Biochemist: The target is an OmpR/PhoB-type domain-containing protein from Vibrio.

Target sequence: MLMKREESIPKIANHVDDFKLPSKWVLNKKEFQSDTRIVRKQECGSIIGTLAEPHRKVLFYLYQNKGHVISKRVLKRVGWAGKAVTSASVLVAIYEIRRILDCRCIKTVSNEGYVLED

Starting binder: SEEARLLRIFKKIVEQAEEIVDTLSLFVSPKTKRALERELSEHDDKLEEVLDDSGLSFNEKLSRMQQNFNEFLAKVVKRLQ

The two are predicted to dock like this:
Amino acid sequence: MLMKREESIPKIANHVDDFKLPSKWVLNKKEFQSDTRIVRKQECGSIIGTLAEPHRKVLFYLYQNKGHVISKRVLKRVGWAGKAVTSASVLVAIYEIRRILDCRCIKTVSNEGYVLED
Amino acid sequence: SEEARLLRIFKKIVEQAEEIVDTLSLFVSPKTKRALERELSEHDDKLEEVLDDSGLSFNEKLSRMQQNFNEFLAKVVKRLQ
């Protein structure tokens, strides 16, 4: 059995990053600009606000995994990898994300985590 | 702002509840540890519901968060018996 070495995979980072995290993306009629983290109403372009980087990472992870329940532990790692934070950081992120989305798109699944649904 | 104060208080309550369970978990059976972890998760869920309730004033949210924390403490004591 051949051992696969991840480090030998060429990092066409700009192409892979662009594919995974587009420069702009849309959710619930809001446009998210990835480099500035500015959030705008899609219809008129009005600025709604900005997402802190950890909150944008949490939201995009939920977006990529739409329909799947994601644990608080995973979201903590996604948003704050390598930092000493508590679960409170995830709960605050979900609160701020819900305010910007202005919808019930992110559901709490008691004792399991969160899921982004249409 | 009141919202910023509310989020700071919310964060402290979540952190205090987590610290209590983490500390007690060092001294209890695995069964009790899992029960405490479930109580913590339920407490966090209830706090989130309060925070997200646009029908509650700032003071009503504070009162509800305090009540939820007191109920959490009572459940923790019960699990230690």

Structural biologist: Every structure and binding effect here is predicted, not measured.

Biochemist: How does the binder fare with serine in place of Glu18 and asparagine in place of Glu48?

Structural biologist: Predicted affinity falls. On helix 1, Ser18 loses the hydrogen bond to target Ser87. On helix 2, Asn48 still bonds to target Tyr114, but gives up Thr108 and the salt bridge to Arg98. Both replacements may lack the necessary reach.

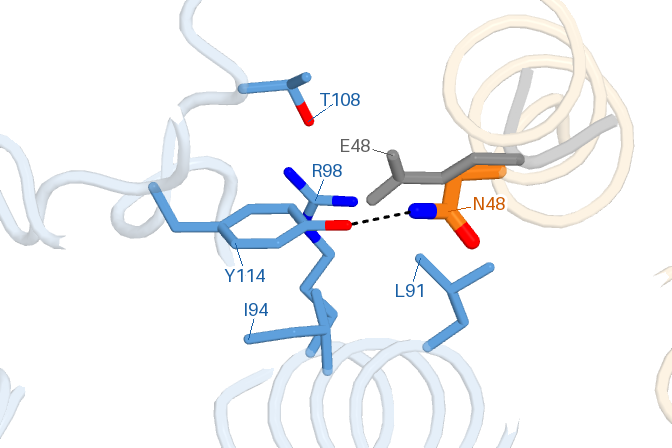
Asparagine (orange) in place of Glu48 (gray), with target Arg98, Thr108 and Tyr114 in blue. The close-ups each come from a single predicted structure, whose polar contacts are dashed; a bond that most other predictions lack is treated as absent in the text.

Biochemist: What about threonine in place of Asp45 and phenylalanine in place of Leu51?

Structural biologist: That candidate ranks far lower than the start. Originally, Asp45 pairs with the target's positive Lys72 and Leu51 rests against its Tyr95. The variant has no reliable docking, so its contacts are unknown.

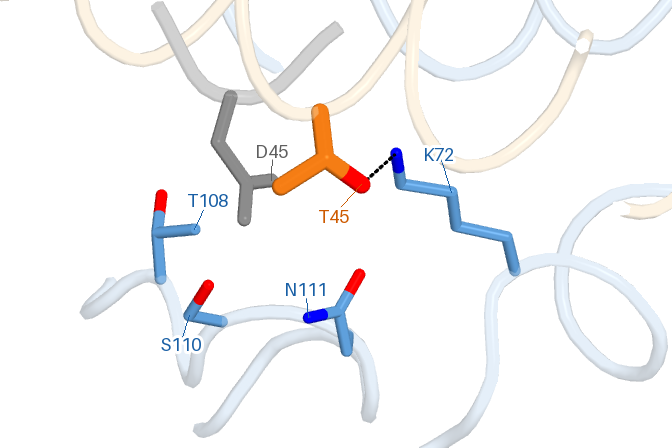
Threonine in place of Asp45, near target Lys72 and Asn111.

Biochemist: And methionine in place of Glu3, with lysine in place of Ser41?

Structural biologist: Predicted affinity falls sharply, and the binder's placement is uncertain. Methionine cannot reproduce Glu3's salt bridge to target Arg99, while lysine puts a long, charged side chain where little Ser41 hydrogen-bonds to target Asn111. Either could hurt.

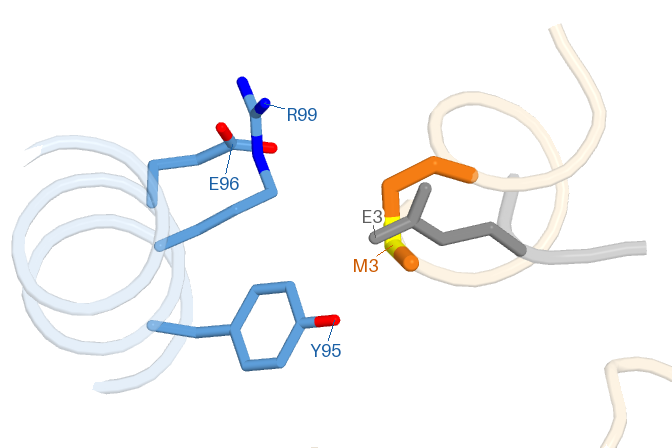
Methionine in place of Glu3, near target Tyr95, Glu96 and Arg99.

Biochemist: What comes of tyrosine in place of Phe10 and histidine in place of Glu48?

Structural biologist: The pair ranks far lower, with no dependable bound structure. Phe10 lies against target Leu91 and Val92, a greasy surface that may not welcome a hydroxyl. Histidine also removes the charge that pairs with target Arg98.

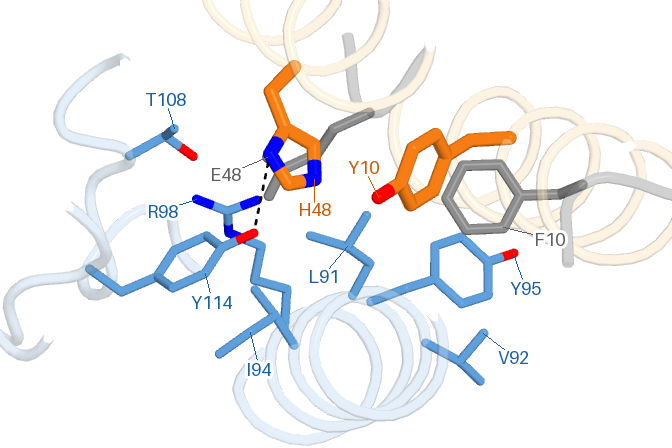
Tyrosine in place of Phe10 and histidine in place of Glu48, with target Leu91, Val92 and Arg98.

Biochemist: How about tyrosine in place of Glu15 and serine in place of Asp45?

Structural biologist: Predicted affinity falls. A bulky ring replaces the side chain touching target Thr86, and serine has no charge to offer target Lys72. The model is too uncertain to show how either settles.

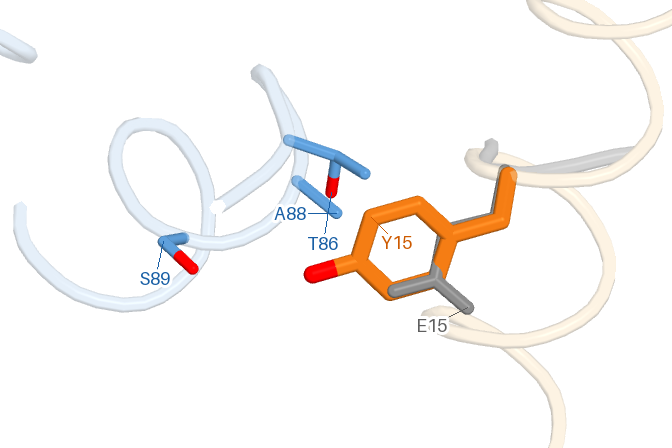
Tyrosine in place of Glu15, overlaid on the starting pose near target Thr86 and Ala88.

Biochemist: Suppose histidine goes in place of both Ser41 and Glu48?

Structural biologist: This ranks lower, leaving the start as the current lead. The rings may disturb hydrogen bonds to target Asn111, Thr108 and Tyr114, though no trustworthy arrangement emerges to confirm it.

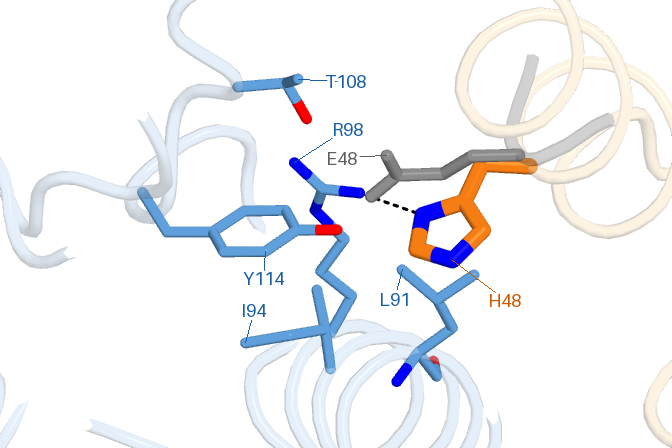
Histidine in place of Glu48, near target Arg98, Thr108 and Tyr114.

Biochemist: What about aspartate in place of Glu15 and glutamine in place of Glu48?

Structural biologist: Predicted affinity rises sharply. The shorter Asp15 stays against target Thr86 and adds a hydrogen bond to it. Gln48 gives up target Arg98 and Thr108, but keeps Tyr114, nestles against Leu91 and Ile94, and hydrogen-bonds to Leu91's backbone. Unlike glutamate, its neutral amide can donate a hydrogen bond, and it probably suits these nonpolar neighbors better. The two mutations share the credit, and both carry forward in the current lead.

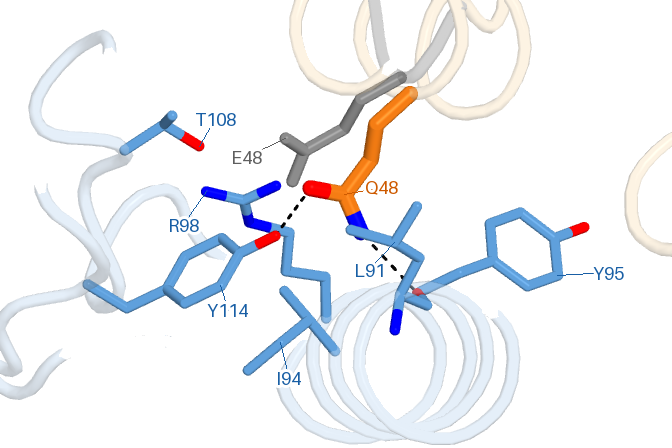
Glutamine in place of Glu48, among target Leu91, Ile94 and Tyr114.

Biochemist: From there, what happens with leucine in place of Asp44 and proline in place of Asp45?

Structural biologist: The candidate ranks far lower. Leu44 still touches target Leu91, but Pro45 loses both the salt bridge to target Lys72 and a hydrogen bond to the backbone of Asn111. Proline may also distort helix 2.

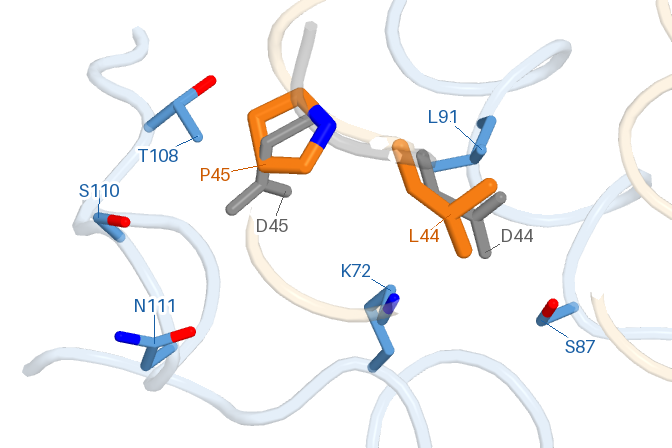
Leucine in place of Asp44 and proline in place of Asp45, with target Lys72, Leu91 and Asn111.

Biochemist: And asparagine in place of Asp15, with methionine in place of Leu51?

Structural biologist: Predicted affinity is essentially unchanged, so neither is kept. Asn15 preserves the hydrogen bond to target Thr86, suggesting that charge is dispensable there. Flexible, nonpolar Met51 takes over leucine's contact with target Tyr95.

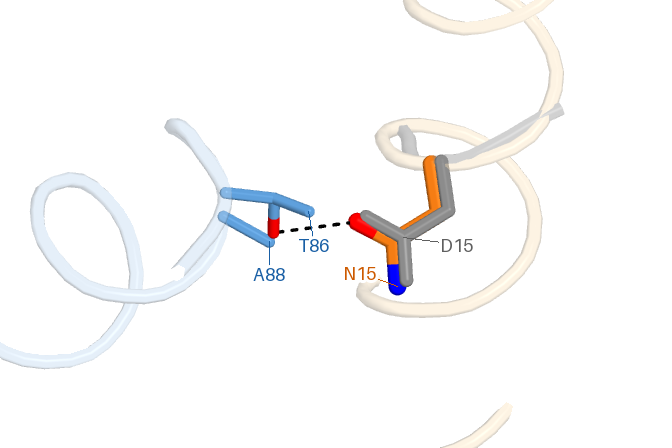
Asparagine in place of Asp15, beside target Thr86 and Ala88.

Biochemist: How do methionine in place of Leu7 and threonine in place of Ser41 fare?

Structural biologist: They rank far lower. Met7 keeps target Tyr95 and also reaches Val92, while Thr41 touches target Asn111 without serine's hydrogen bond. That lost bond or threonine's branching may matter, but methionine could contribute too.

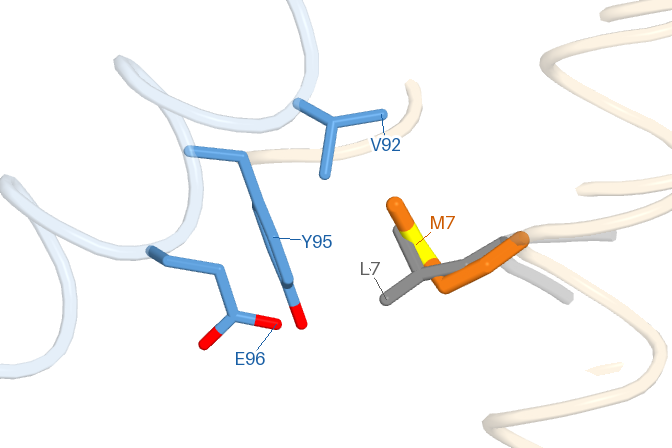
Methionine in place of Leu7, near target Val92 and Tyr95.

Biochemist: What of leucine in place of Asp44 with phenylalanine in place of Leu51?

Structural biologist: Predicted affinity falls steeply. Phe51 still meets target Tyr95, but Leu44 only grazes target Ser87 and Leu91. On helix 1, binder Leu7 shifts from target Tyr95 to Val92, and binder Val14 loses target Leu91. The added bulk may unseat the helices.

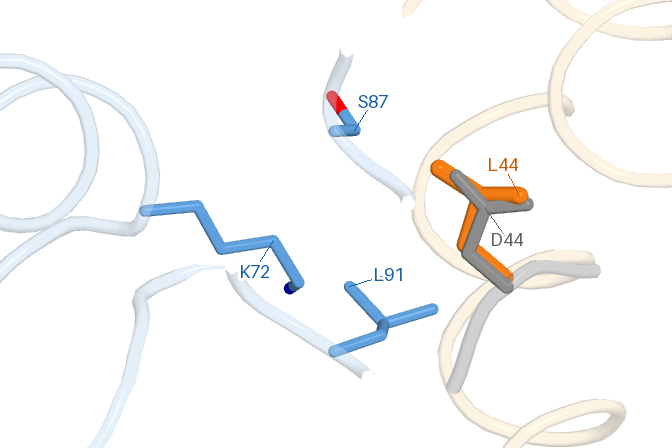
Leucine in place of Asp44, near target Ser87 and Leu91.

Biochemist: And tyrosine in place of Asp44, with valine in place of Leu51?

Structural biologist: This candidate ranks far lower. Tyr44 contacts target Ser87 as well as Leu91, and Val51 retains target Tyr95, but binder Lys11 leaves target Val92. These modest shifts do not readily explain so large a drop.

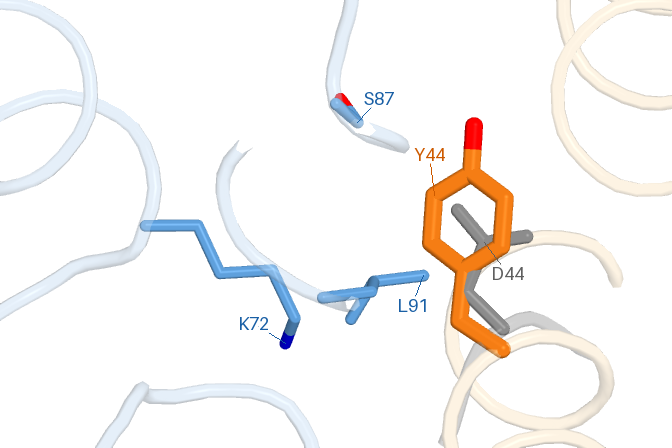
Tyrosine in place of Asp44, with target Lys72, Ser87 and Leu91.

Biochemist: What follows from isoleucine in place of Lys11 and proline in place of Asp44?

Structural biologist: A large fall in predicted affinity, with no convincing placement. In the current lead, Lys11 lies along target Ala88 and Val92, and Asp44 against target Leu91. Branched isoleucine may fit poorly, and proline lacks the backbone hydrogen that helps hold a helix together.

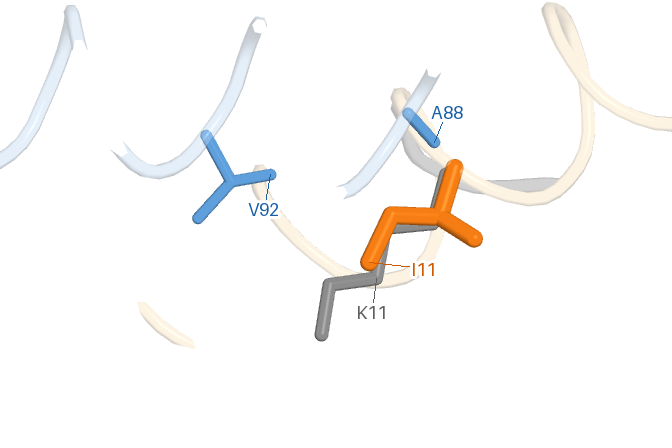
Isoleucine in place of Lys11, overlaid on the current lead's pose near target Ala88 and Val92.

Biochemist: How about tyrosine in place of Phe10 and arginine in place of Ser41?

Structural biologist: That ranks far lower, and its contacts are unresolved. The hydroxyl may again be unwelcome near target Leu91 and Val92, or arginine may crowd target Asn111. Tyr10 never appears alone, so its share is unclear.

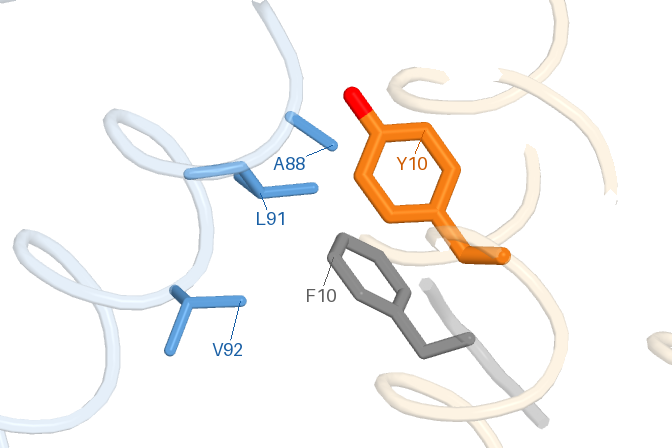
Tyrosine in place of Phe10, near target Ala88, Leu91 and Val92.

Biochemist: What happens with leucine in place of Asp15 and alanine in place of Glu42?

Structural biologist: Predicted affinity falls. Leu15 touches target Thr86 but cannot hydrogen-bond to it, while Ala42, like glutamate, merely brushes target Asn111. The missing bond is the likelier cause.

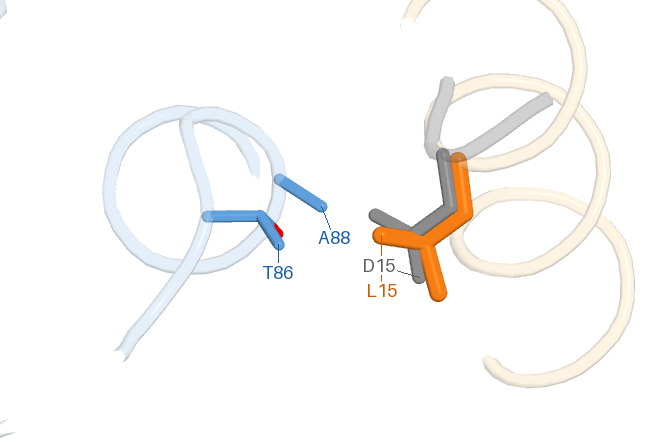
Leucine in place of Asp15, beside target Thr86 and Ala88.

Biochemist: And aspartate in place of Glu42, with phenylalanine in place of Met65?

Structural biologist: The candidate ranks higher, and both mutations join the current lead. Asp42 turns a glancing contact with target Asn111 into a hydrogen bond, perhaps because the shorter chain positions its carboxylate better. Position 65, on helix 3, has no lasting target contact before or after, though it could help through the binder's fold.

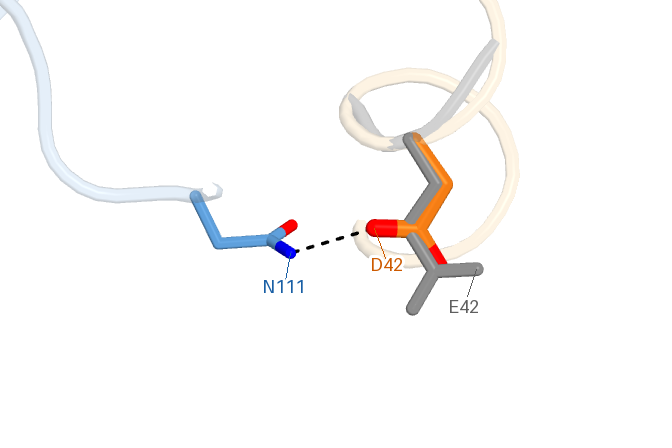
Aspartate in place of Glu42, beside target Asn111.

Biochemist: What about asparagine in place of Ser41 and serine in place of Asp42?

Structural biologist: Predicted affinity holds about level, and neither is adopted. Both positions lose their hydrogen bonds to target Asn111, but Asn41 gains one to target Lys72, whose salt bridge moves from binder Asp45 to Asp44. This polar network seems able to rearrange and compensate.

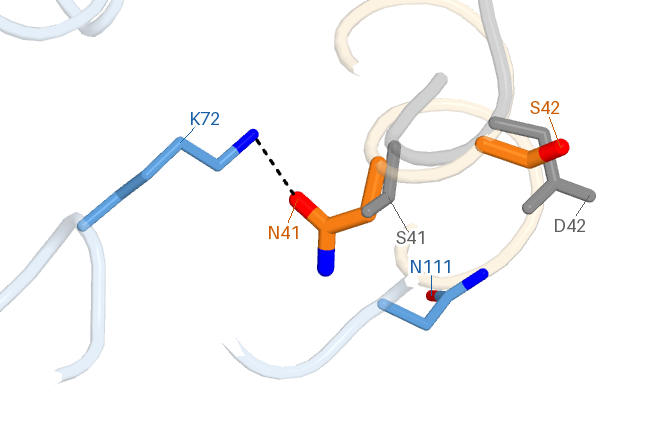
Asparagine in place of Ser41 and serine in place of Asp42, with target Lys72 and Asn111.

Biochemist: How does glutamate in place of Lys11 fare with glycine in place of Leu51?

Structural biologist: It ranks far lower, without a credible docking. Glutamate reverses the charge beside target Ala88 and Val92. Glycine removes the side chain that meets target Tyr95 and may loosen helix 2.

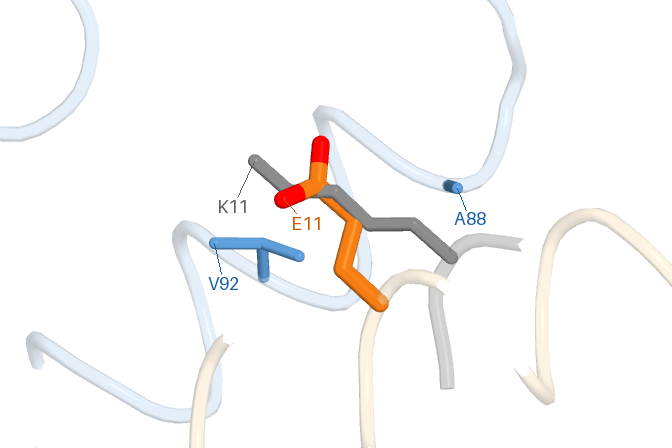
Glutamate in place of Lys11, near target Ala88 and Val92.

Biochemist: Which design ranks highest overall?

Structural biologist: The one carrying Asp15, Asp42, Gln48 and Phe65. Its predicted affinity is far above the start's, and its interface is modelled with confidence.

Its sequence: SEEARLLRIFKKIVDQAEEIVDTLSLFVSPKTKRALERELSDHDDKLQEVLDDSGLSFNEKLSRFQQNFNEFLAKVVKRLQ

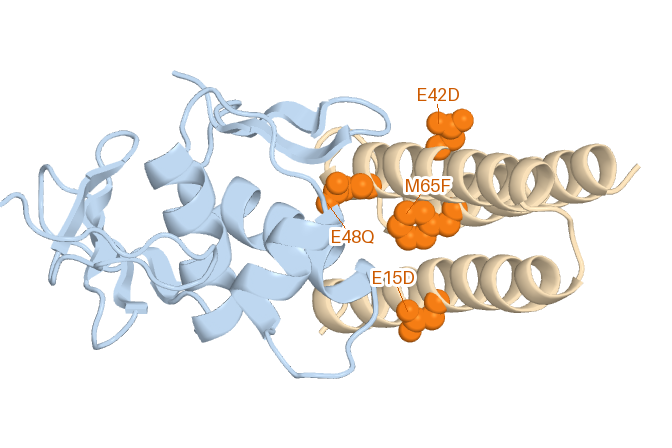
The whole complex, with the target pale blue, the binder pale orange and side chains differing from the start as orange spheres.

Biochemist: So what does this target want from a binder?

Structural biologist: The predictions favor a nonpolar center, with binder Leu7, Phe10, Val14 and Leu51, joined by Lys11 and Asp44, covering target Ala88, Leu91, Val92 and Tyr95. At binder position 48 they favor glutamine, a neutral amide long enough to reach the backbone of target Leu91.

Around that center, they favor short hydrogen-bonding side chains: aspartate or asparagine at 15 for target Thr86, and Ser41 and Asp42 for target Asn111, although Asn41 with Ser42 does about as well. Binder Glu18 bonds to target Ser87, while the binder's acidic Glu3, Asp45 and Asp52 pair with target Arg99, Lys72 and Arg98, respectively.

They disfavor proline or glycine in helix 2, large residues at 41 or 44, tyrosine at 10, histidine at 48, phenylalanine at 51, and replacing Lys11 or Asp45. Because the mutations come in pairs, each single-position preference remains an inference.